Mutating a minibinder against a bdelloid F5/8 type C domain

The target is an F5/8 type C domain-containing protein from Bdelloidea.

Target sequence: MTLTESNAFVSMTSSADQDYPPSNILDPNDKVFWMTTGLYPQEFIITFKEPIEFRQIRFVTTNVKRFVMFTTSNQEPKNFETILEKTLSNNENNLQVTDFTLDRSIDVRYLKCVILAAYDSFSSVHSLKFDAENSRTGKKY

Starting minibinder: PKEMTFLFEVPADGPPEEVAEYHIKKMIRKLGNLHGMKARLLDYEVVPVEKDGEPWYRIRTVLEVEQ

Folding the sequences together gives this model.
């Protein structure tokens, strides 16, 4: 299932190096990554061209200590509501995999992820994936 | 090789140079271990700051990175 190229893109990031760009967050190849280079909090926003409905998330990172995810179904990226906030284990030299299931499916036009703190001087985000369906048609991605 | 600048903050748990060098060495090791990136330190600055009422150091690090 792929949301990228056809319906989803990263529309904002707080920092970026051109060789490790934020578009890598949505790339199917989780060996590529977005690397943070600035102070925390670090954040990114995903825009869905057509709203999606999802319930499950898989988030793959390194060095993240704490993050929060917000979503909104508004036409504009405002009035975000928290859907997930977690403290992650320090996996040292290994990827951190967060699998999370919401109590119910939600409709989303924008998702904002804020990395509040890290275990070291940088973090990387390798992927963020969803069990997404088109909210209007029910098409599964 | 390319230049990368990282900006981060750590607790001020000791003299500024010792704390900075420890964290920069750790960062370089993690870049290698996690991402296969060879890096060496070109320059750094350490500035004392306050976070939530606690002493911290803000460290700006310039690395040369082989991709």
């Amino acid at each position: 299932m792929t949301l990228t190229e056809s319906n989803a893109f990263v529309s904002m990031t707080s920092s970026a190096d051109q060789d490790y760009p934020p578009s890598n967050i949505l790339d199917p190849n989780d060996k590529v990554f977005w690397m943070t280079t600035g102070l925390y909090p670090q954040e990114f926003i995903i825009t869905f061209k057509e709203p999606i409905e999802f319930r499950q998330i898989r988030f793959v990172t390194t060095n993240v200590k704490r993050f929060v995810m917000f979503t909104t179904s508004n036409q504009e990226p405002k009035n975000f509501e928290t859907i997930l906030e977690k403290t992650l284990s320090n996996n040292e030299n290994n990827l951190q995999v967060t699998d999370f299931t919401l109590d119910r499916s939600i409709d989303v036009r924008y998702l904002k992820c804020v990395i509040l703190a890290a275990y070291d001087s940088f973090s990387s985000v390798h992927s963020l994936k969803f069990d997404a369906e088109n909210s209007r048609t029910g098409k599964k991605y | 090789p390319k230049e990368m600048t990282f900006l981060f903050e750590v607790p001020a748990d000791g003299p500024p140079e010792e704390v900075a060098e420890y964290h920069i060495k750790k960062m370089i090791r993690k870049l290698g271990n996690l991402h296969g990136m060879k890096a060496r330190l070109l320059d750094y600055e350490v500035v004392p700051v306050e976070k939530d009422g606690e002493p911290w150091y803000r460290i700006r690090t310039v690395l040369e990175v082989e991709q």

Every structure and every change in binding described here comes from computation, not measurement.

The first step examines E9F+K30H, and binding is predicted to be diminished. The binder's Lys30 makes a salt bridge with target Asp120 and a hydrogen bond to target Asn63. Histidine, shorter and mostly uncharged, hydrogen bonds to Asp120 but gives up both original bonds, a plausible cost. Binder Phe9 simply rests against target Leu39, as the glutamate does. The starting design remains the running best.

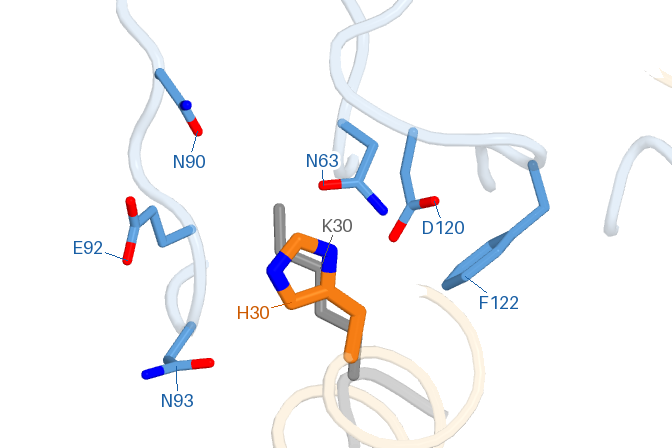
K30H, with the old side chain in gray, the new one in orange and target residues including Asn63, Asp120 and Phe122 in blue. In every panel, a dashed line is a polar contact in that particular model; the description keeps to bonds found in a majority of the models.

For binding to the target, M4K+E9S is predicted to be detrimental. The binder's Met4 lies against target Asp17 and Tyr20. Lysine forms salt bridges with target Asp17 and Asp19 but leaves the tyrosine, and binder Lys2 loses its own bridge to Asp17, so the new charge may partly duplicate an existing one. Binder Ser9 hardly reaches target Leu39. Neither mutation is kept.

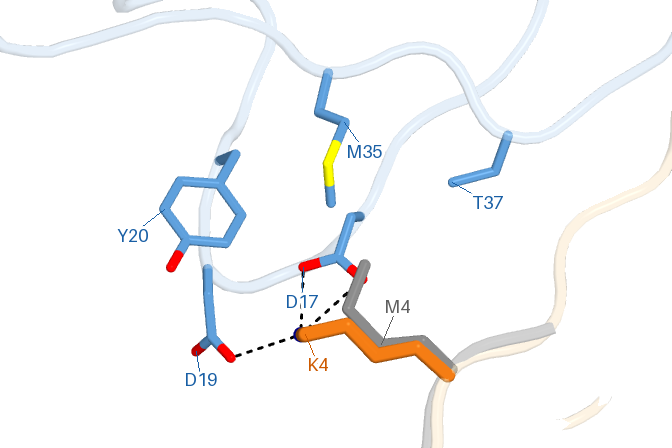
M4K beside target Asp17, Asp19 and Tyr20.

According to the prediction, the M4Q+M27I variant binds far worse than the running best. Binder Gln4 hydrogen bonds to target Asp17 and touches Met35, but again Tyr20 is abandoned. Binder Ile27 keeps the methionine's contacts with target Ser121 and Phe122, although its branched side chain may suit the helix less well. The backbone hydrogen bond between binder Leu7 and target Thr37 also disappears.

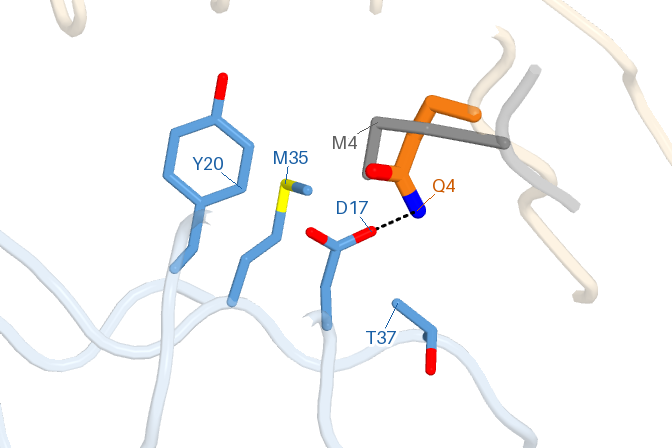
M4Q with target Asp17, Tyr20 and Met35.

Next comes E9A+L34D, which leaves predicted binding essentially unaffected. On the binder's helix, Leu34 sits against target Thr62, Asn93 and Phe122, and aspartate trades that for a hydrogen bond to Asn63. Binder Ala9 only grazes target Leu39. New hydrogen bonds, from binder Leu7 and Lys30 to the backbones of target Leu39 and Glu92 respectively, may compensate. The running best is unchanged.

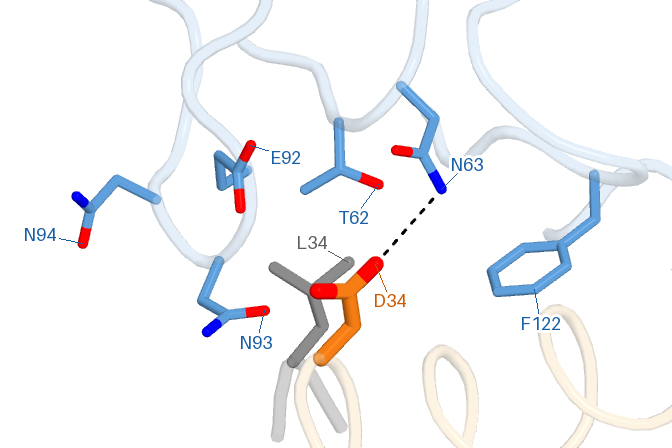
L34D among target Thr62, Asn63, Asn93 and Phe122.

For modelled binding, M4E+M37Y is strongly detrimental. Both binder methionines, one on the first strand and one in a loop, normally touch target Tyr20. The variant cannot be placed reliably on the target, so there are no new contacts to interpret. Repulsion between the glutamate and target Asp17 and Asp19 is a reasonable guess, as is crowding by the new tyrosine.

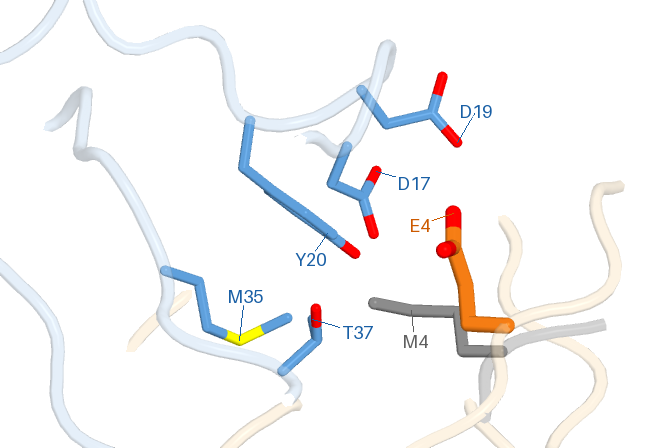
M4E near target Asp17, Asp19 and Tyr20.

The L31V+N33R variant is predicted to bind worse than the running best. Leu31, on the binder's helix, spans target Met35 and Phe122, whereas the shorter valine reaches only Phe122. Binder Arg33 leans on target Asn93 much as the asparagine does, and the first strand loses contacts with target Thr37. Thinner hydrophobic packing may be part of the problem.

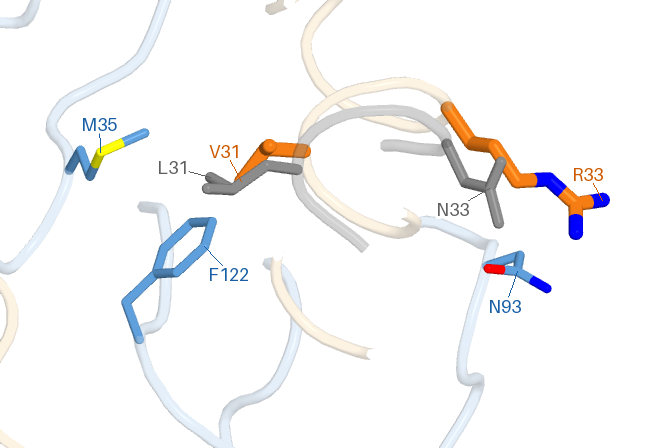
L31V+N33R with target Met35, Asn93 and Phe122.

Here M4R+H35F is examined, and computed binding stays about the same. Binder Arg4 forms salt bridges with target Asp17 and Asp19 and, unlike lysine or glutamine, stays against Tyr20, which may be why it is tolerated. Binder Phe35 keeps the histidine's contacts with target Phe33 and Met35 and adds Phe122. Against those gains, binder Lys2 loses its bridge to Asp17 and binder Leu31 leaves Met35. The pair is not carried forward.

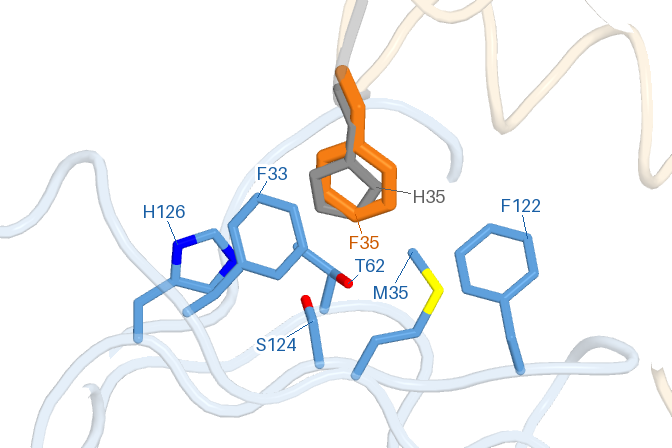
H35F among target Phe33, Met35, Phe122 and Ser124.

For binding to the target, L31S+M37V is expected to be detrimental. Both binder side chains shrink and both let go of target Met35, leaving Ser31 with only target Phe122 and Val37 with only target Tyr20. The binder's His35 gains hydrogen bonds to target Thr62 and Ser124, but these apparently cannot make up for the lost nonpolar cover.

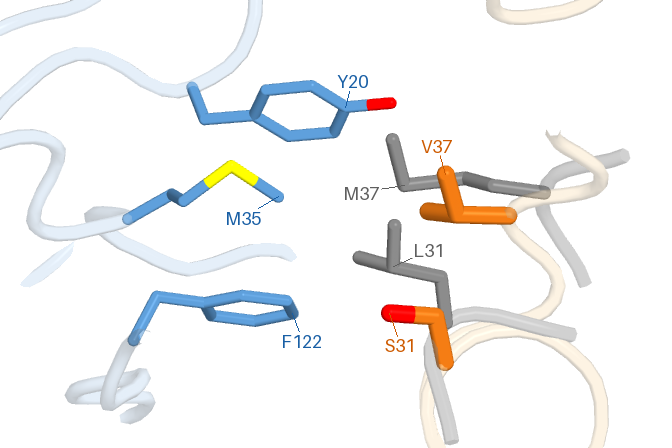
L31S+M37V facing target Tyr20, Met35 and Phe122.

According to the prediction, the F8K+M27L variant binds better than the running best. Phe8, on the binder's first strand, merely touches target Ser121, while lysine reaches Asp120 and forms a salt bridge. Binder Leu27 preserves the contacts with target Ser121 and Phe122 and is a good helix former. Elsewhere, binder Arg29 pairs with target Glu92 and binder Lys30 hydrogen bonds to target Asn90. Better charge matching is a likely explanation, though the mutations are not tested separately. Both are carried forward.

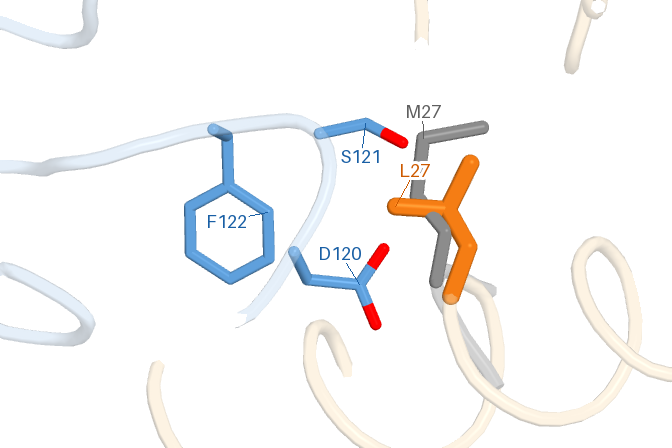
M27L against target Asp120, Ser121 and Phe122.

The next step examines K8R+D13E, and predicted binding is enhanced. Binder Arg8 keeps the salt bridge to target Asp120, touches Ser121 and adds a hydrogen bond to the backbone of Tyr119, as its broad guanidinium group is well suited to do. Binder Thr5 and Leu7 also make backbone hydrogen bonds with target Thr37. Loop position 13 has no steady target contact with either side chain, so the contacts point to the arginine without proving it responsible. Both mutations join the running best.

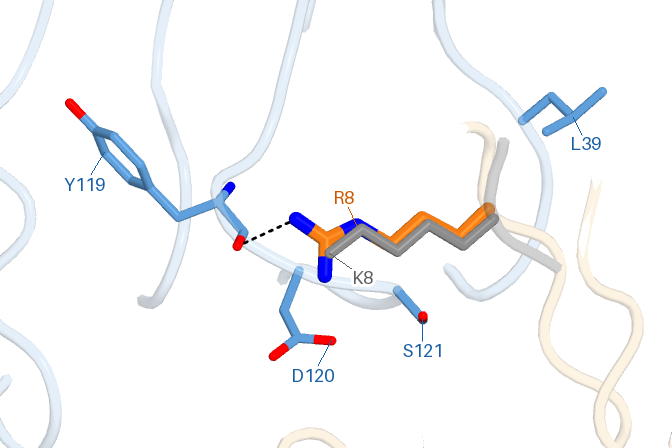
K8R beside target Tyr119, Asp120 and Ser121.

For modelled binding, F6I+R8E is detrimental. Binder Glu8 loses the arginine's bonds to target Tyr119 and Asp120, retains only Ser121, and puts a negative charge near an acidic residue. The binder's Phe6 covers target Thr37, Ser121 and Phe122, but isoleucine reaches just Thr37. Either loss could account for the result.

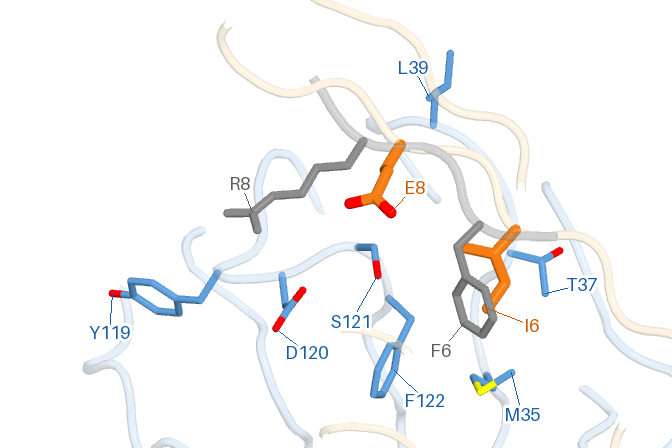
F6I+R8E with target Thr37, Tyr119, Asp120, Ser121 and Phe122.

The R8N+L27Y variant is predicted to bind far worse than the running best. Binder Asn8, short and neutral, touches target Ser121 but engages neither Tyr119 nor Asp120. Binder Tyr27 also keeps Ser121 while losing the leucine's contact with target Phe122, suggesting that the ring fits poorly here. A charge pair and a hydrophobic contact thus go together.

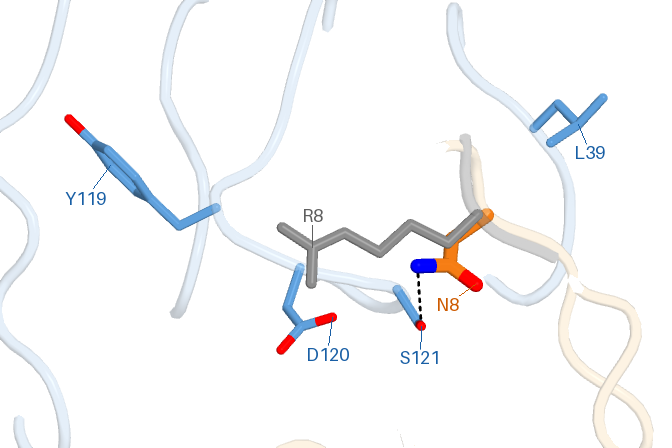
R8N near target Tyr119, Asp120 and Ser121.

Here L31Y+Q67M is examined, and computed binding is greatly diminished. Binder Tyr31 adds target Met35 to the leucine's contact with Phe122. At the binder's C terminus, however, Gln67 hydrogen bonds to target Tyr20, whereas methionine only brushes Asp19. Binder Met4 comes off Tyr20 as well. The larger ring may be pushing its neighbours out of place, or the lost hydrogen bond may matter in itself.

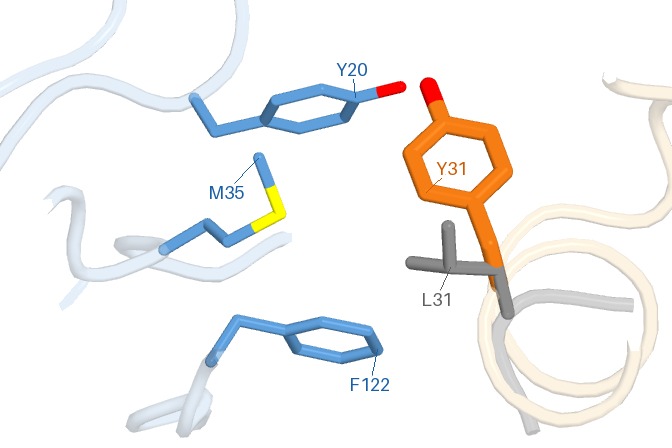
L31Y with target Tyr20, Met35 and Phe122.

For binding to the target, F6L+K30R is predicted to be detrimental. Binder Arg30 gives up the lysine's hydrogen bond to target Asn63 but gains salt bridges with Glu92 and Asp120 and hydrogen bonds to Asn90 and the Tyr119 backbone. Binder Leu6 keeps target Ser121 while losing Thr37 and Phe122, and binder Met4 leaves target Tyr20. Since the arginine looks well accommodated, removal of the Phe6 ring is the likelier cost. Neither mutation is kept from this step.

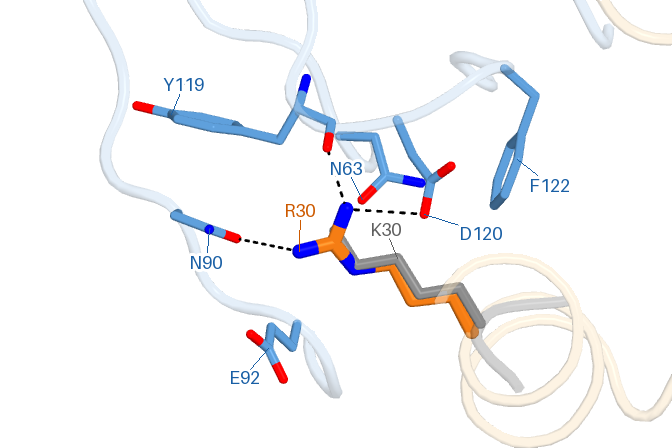
K30R among target Asn90, Glu92, Tyr119 and Asp120.

According to the prediction, the L31F+M37Q variant binds far worse than the running best. The binder's Met37 nestles among target Tyr20, Phe33 and Met35, and glutamine replaces all of that with a hydrogen bond to Tyr20, probably a poor exchange on a nonpolar patch. Binder Phe31 reaches target Met35 as well as Phe122, but the first strand pulls away from target Thr37. As with tyrosine, the ring may be too bulky.

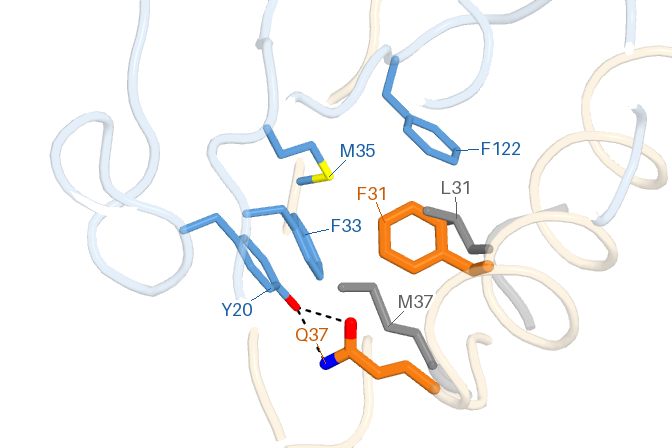
L31F+M37Q facing target Tyr20, Phe33, Met35 and Phe122.

This step examines K30R+T61K, and binding is predicted to be enhanced. Binder Arg30 now retains the hydrogen bond to target Asn63, adds one to Asn90 and bridges both Glu92 and Asp120. On the binder's third strand, Thr61 has no steady target contact, while the longer lysine hydrogen bonds to target Ser121. Binder Lys26 also engages target Asp120 and the Tyr119 backbone. This polar network seems to outweigh the lost backbone bonds to target Thr37. The contrast with F6L+K30R could reflect keeping Phe6, adding Lys61 or both. The two mutations are carried forward.

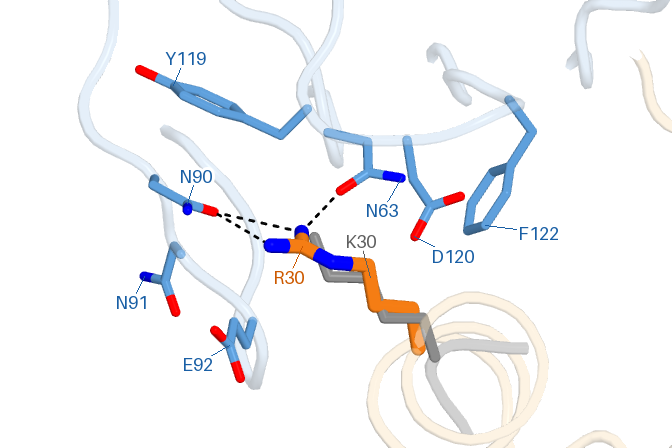
K30R with target Asn63, Asn90, Glu92 and Asp120.

For modelled binding, R30T+H35N is detrimental. Binder Thr30 hydrogen bonds to target Asn93 and Asp120 but cannot reproduce the arginine's salt bridges. The binder's His35 lies against target Phe33 and Phe122 and hydrogen bonds to Ser124, and asparagine retains only Phe33. Lost charge and shorter reach probably both contribute.

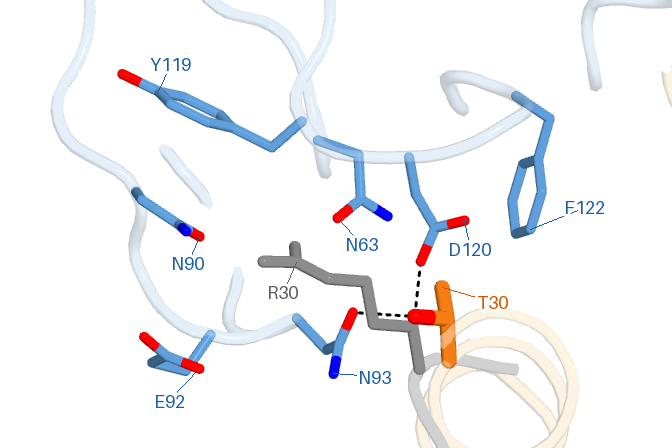
R30T among target Glu92, Asn93, Asp120 and Phe122.

The K2A+K26Q variant is predicted to bind about as well as the running best. Binder Ala2 loses the salt bridges to target Asp17 and Asp19, and binder Gln26 loses the bonds to target Tyr119 and Asp120. Meanwhile the first strand regains its backbone hydrogen bonds with target Thr37. That may compensate, or these lysines may contribute little to begin with. The pair is not adopted.

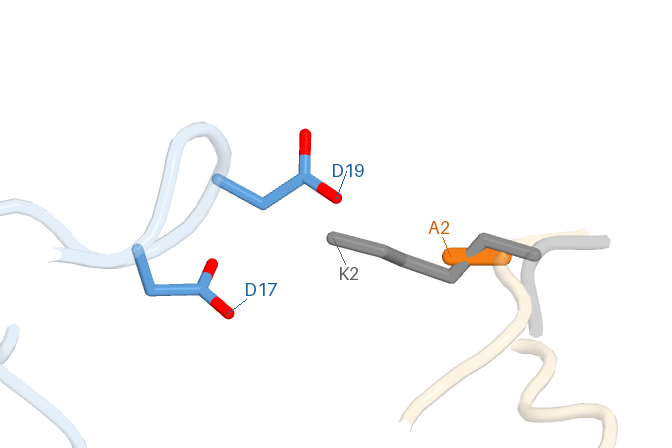
K2A beside target Asp17 and Asp19.

The best design overall carries F8R+D13E+M27L+K30R+T61K relative to the start. It is predicted to bind far better than the starting design, and its interface is modelled with confidence.

Final sequence: PKEMTFLREVPAEGPPEEVAEYHIKKLIRRLGNLHGMKARLLDYEVVPVEKDGEPWYRIRKVLEVEQ

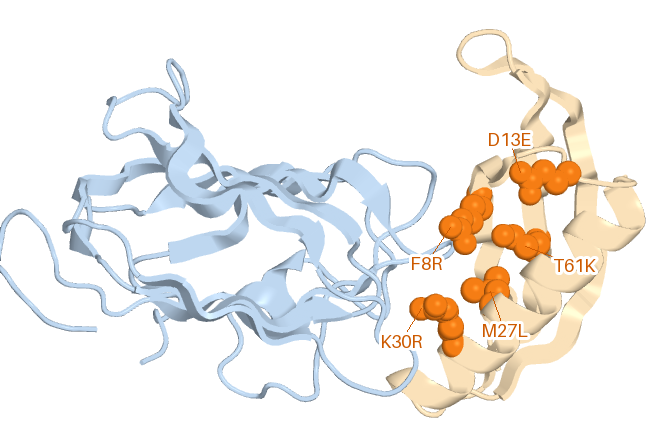
The whole final complex, with the target in pale blue, the binder in pale orange and the side chains that differ from the start as orange spheres.

The predictions favor a binder that offers this target long, positive side chains next to a closely fitted hydrophobic patch, though with all mutations made in pairs, each single-position preference is an inference. Target Asp120 is the focus of the polar side. Arginine at binder position 8 reaches it and the Tyr119 backbone, arginine at 30 links it with target Glu92, Asn63 and Asn90, and lysine at 61 bonds to neighbouring Ser121. Variants that swap the positive charge at 8 or 30 for a shorter neutral or acidic residue all fare worse.

Over target Phe122, Met35, Phe33 and Tyr20, the predictions favor binder Phe6, Leu27, Leu31 and Met37, with histidine or possibly phenylalanine at 35. Position 4 does best with a long side chain that stays on target Tyr20, either methionine or arginine. Binder positions 2, 9, 26 and 34 appear more forgiving, and the backbone bonds to target Thr37 can be traded away. The changes to avoid, on these predictions, are removing the ring at 6, placing isoleucine or tyrosine at 27, making 31 either smaller or aromatic, and replacing Met37, even when the substitute offers a new hydrogen bond.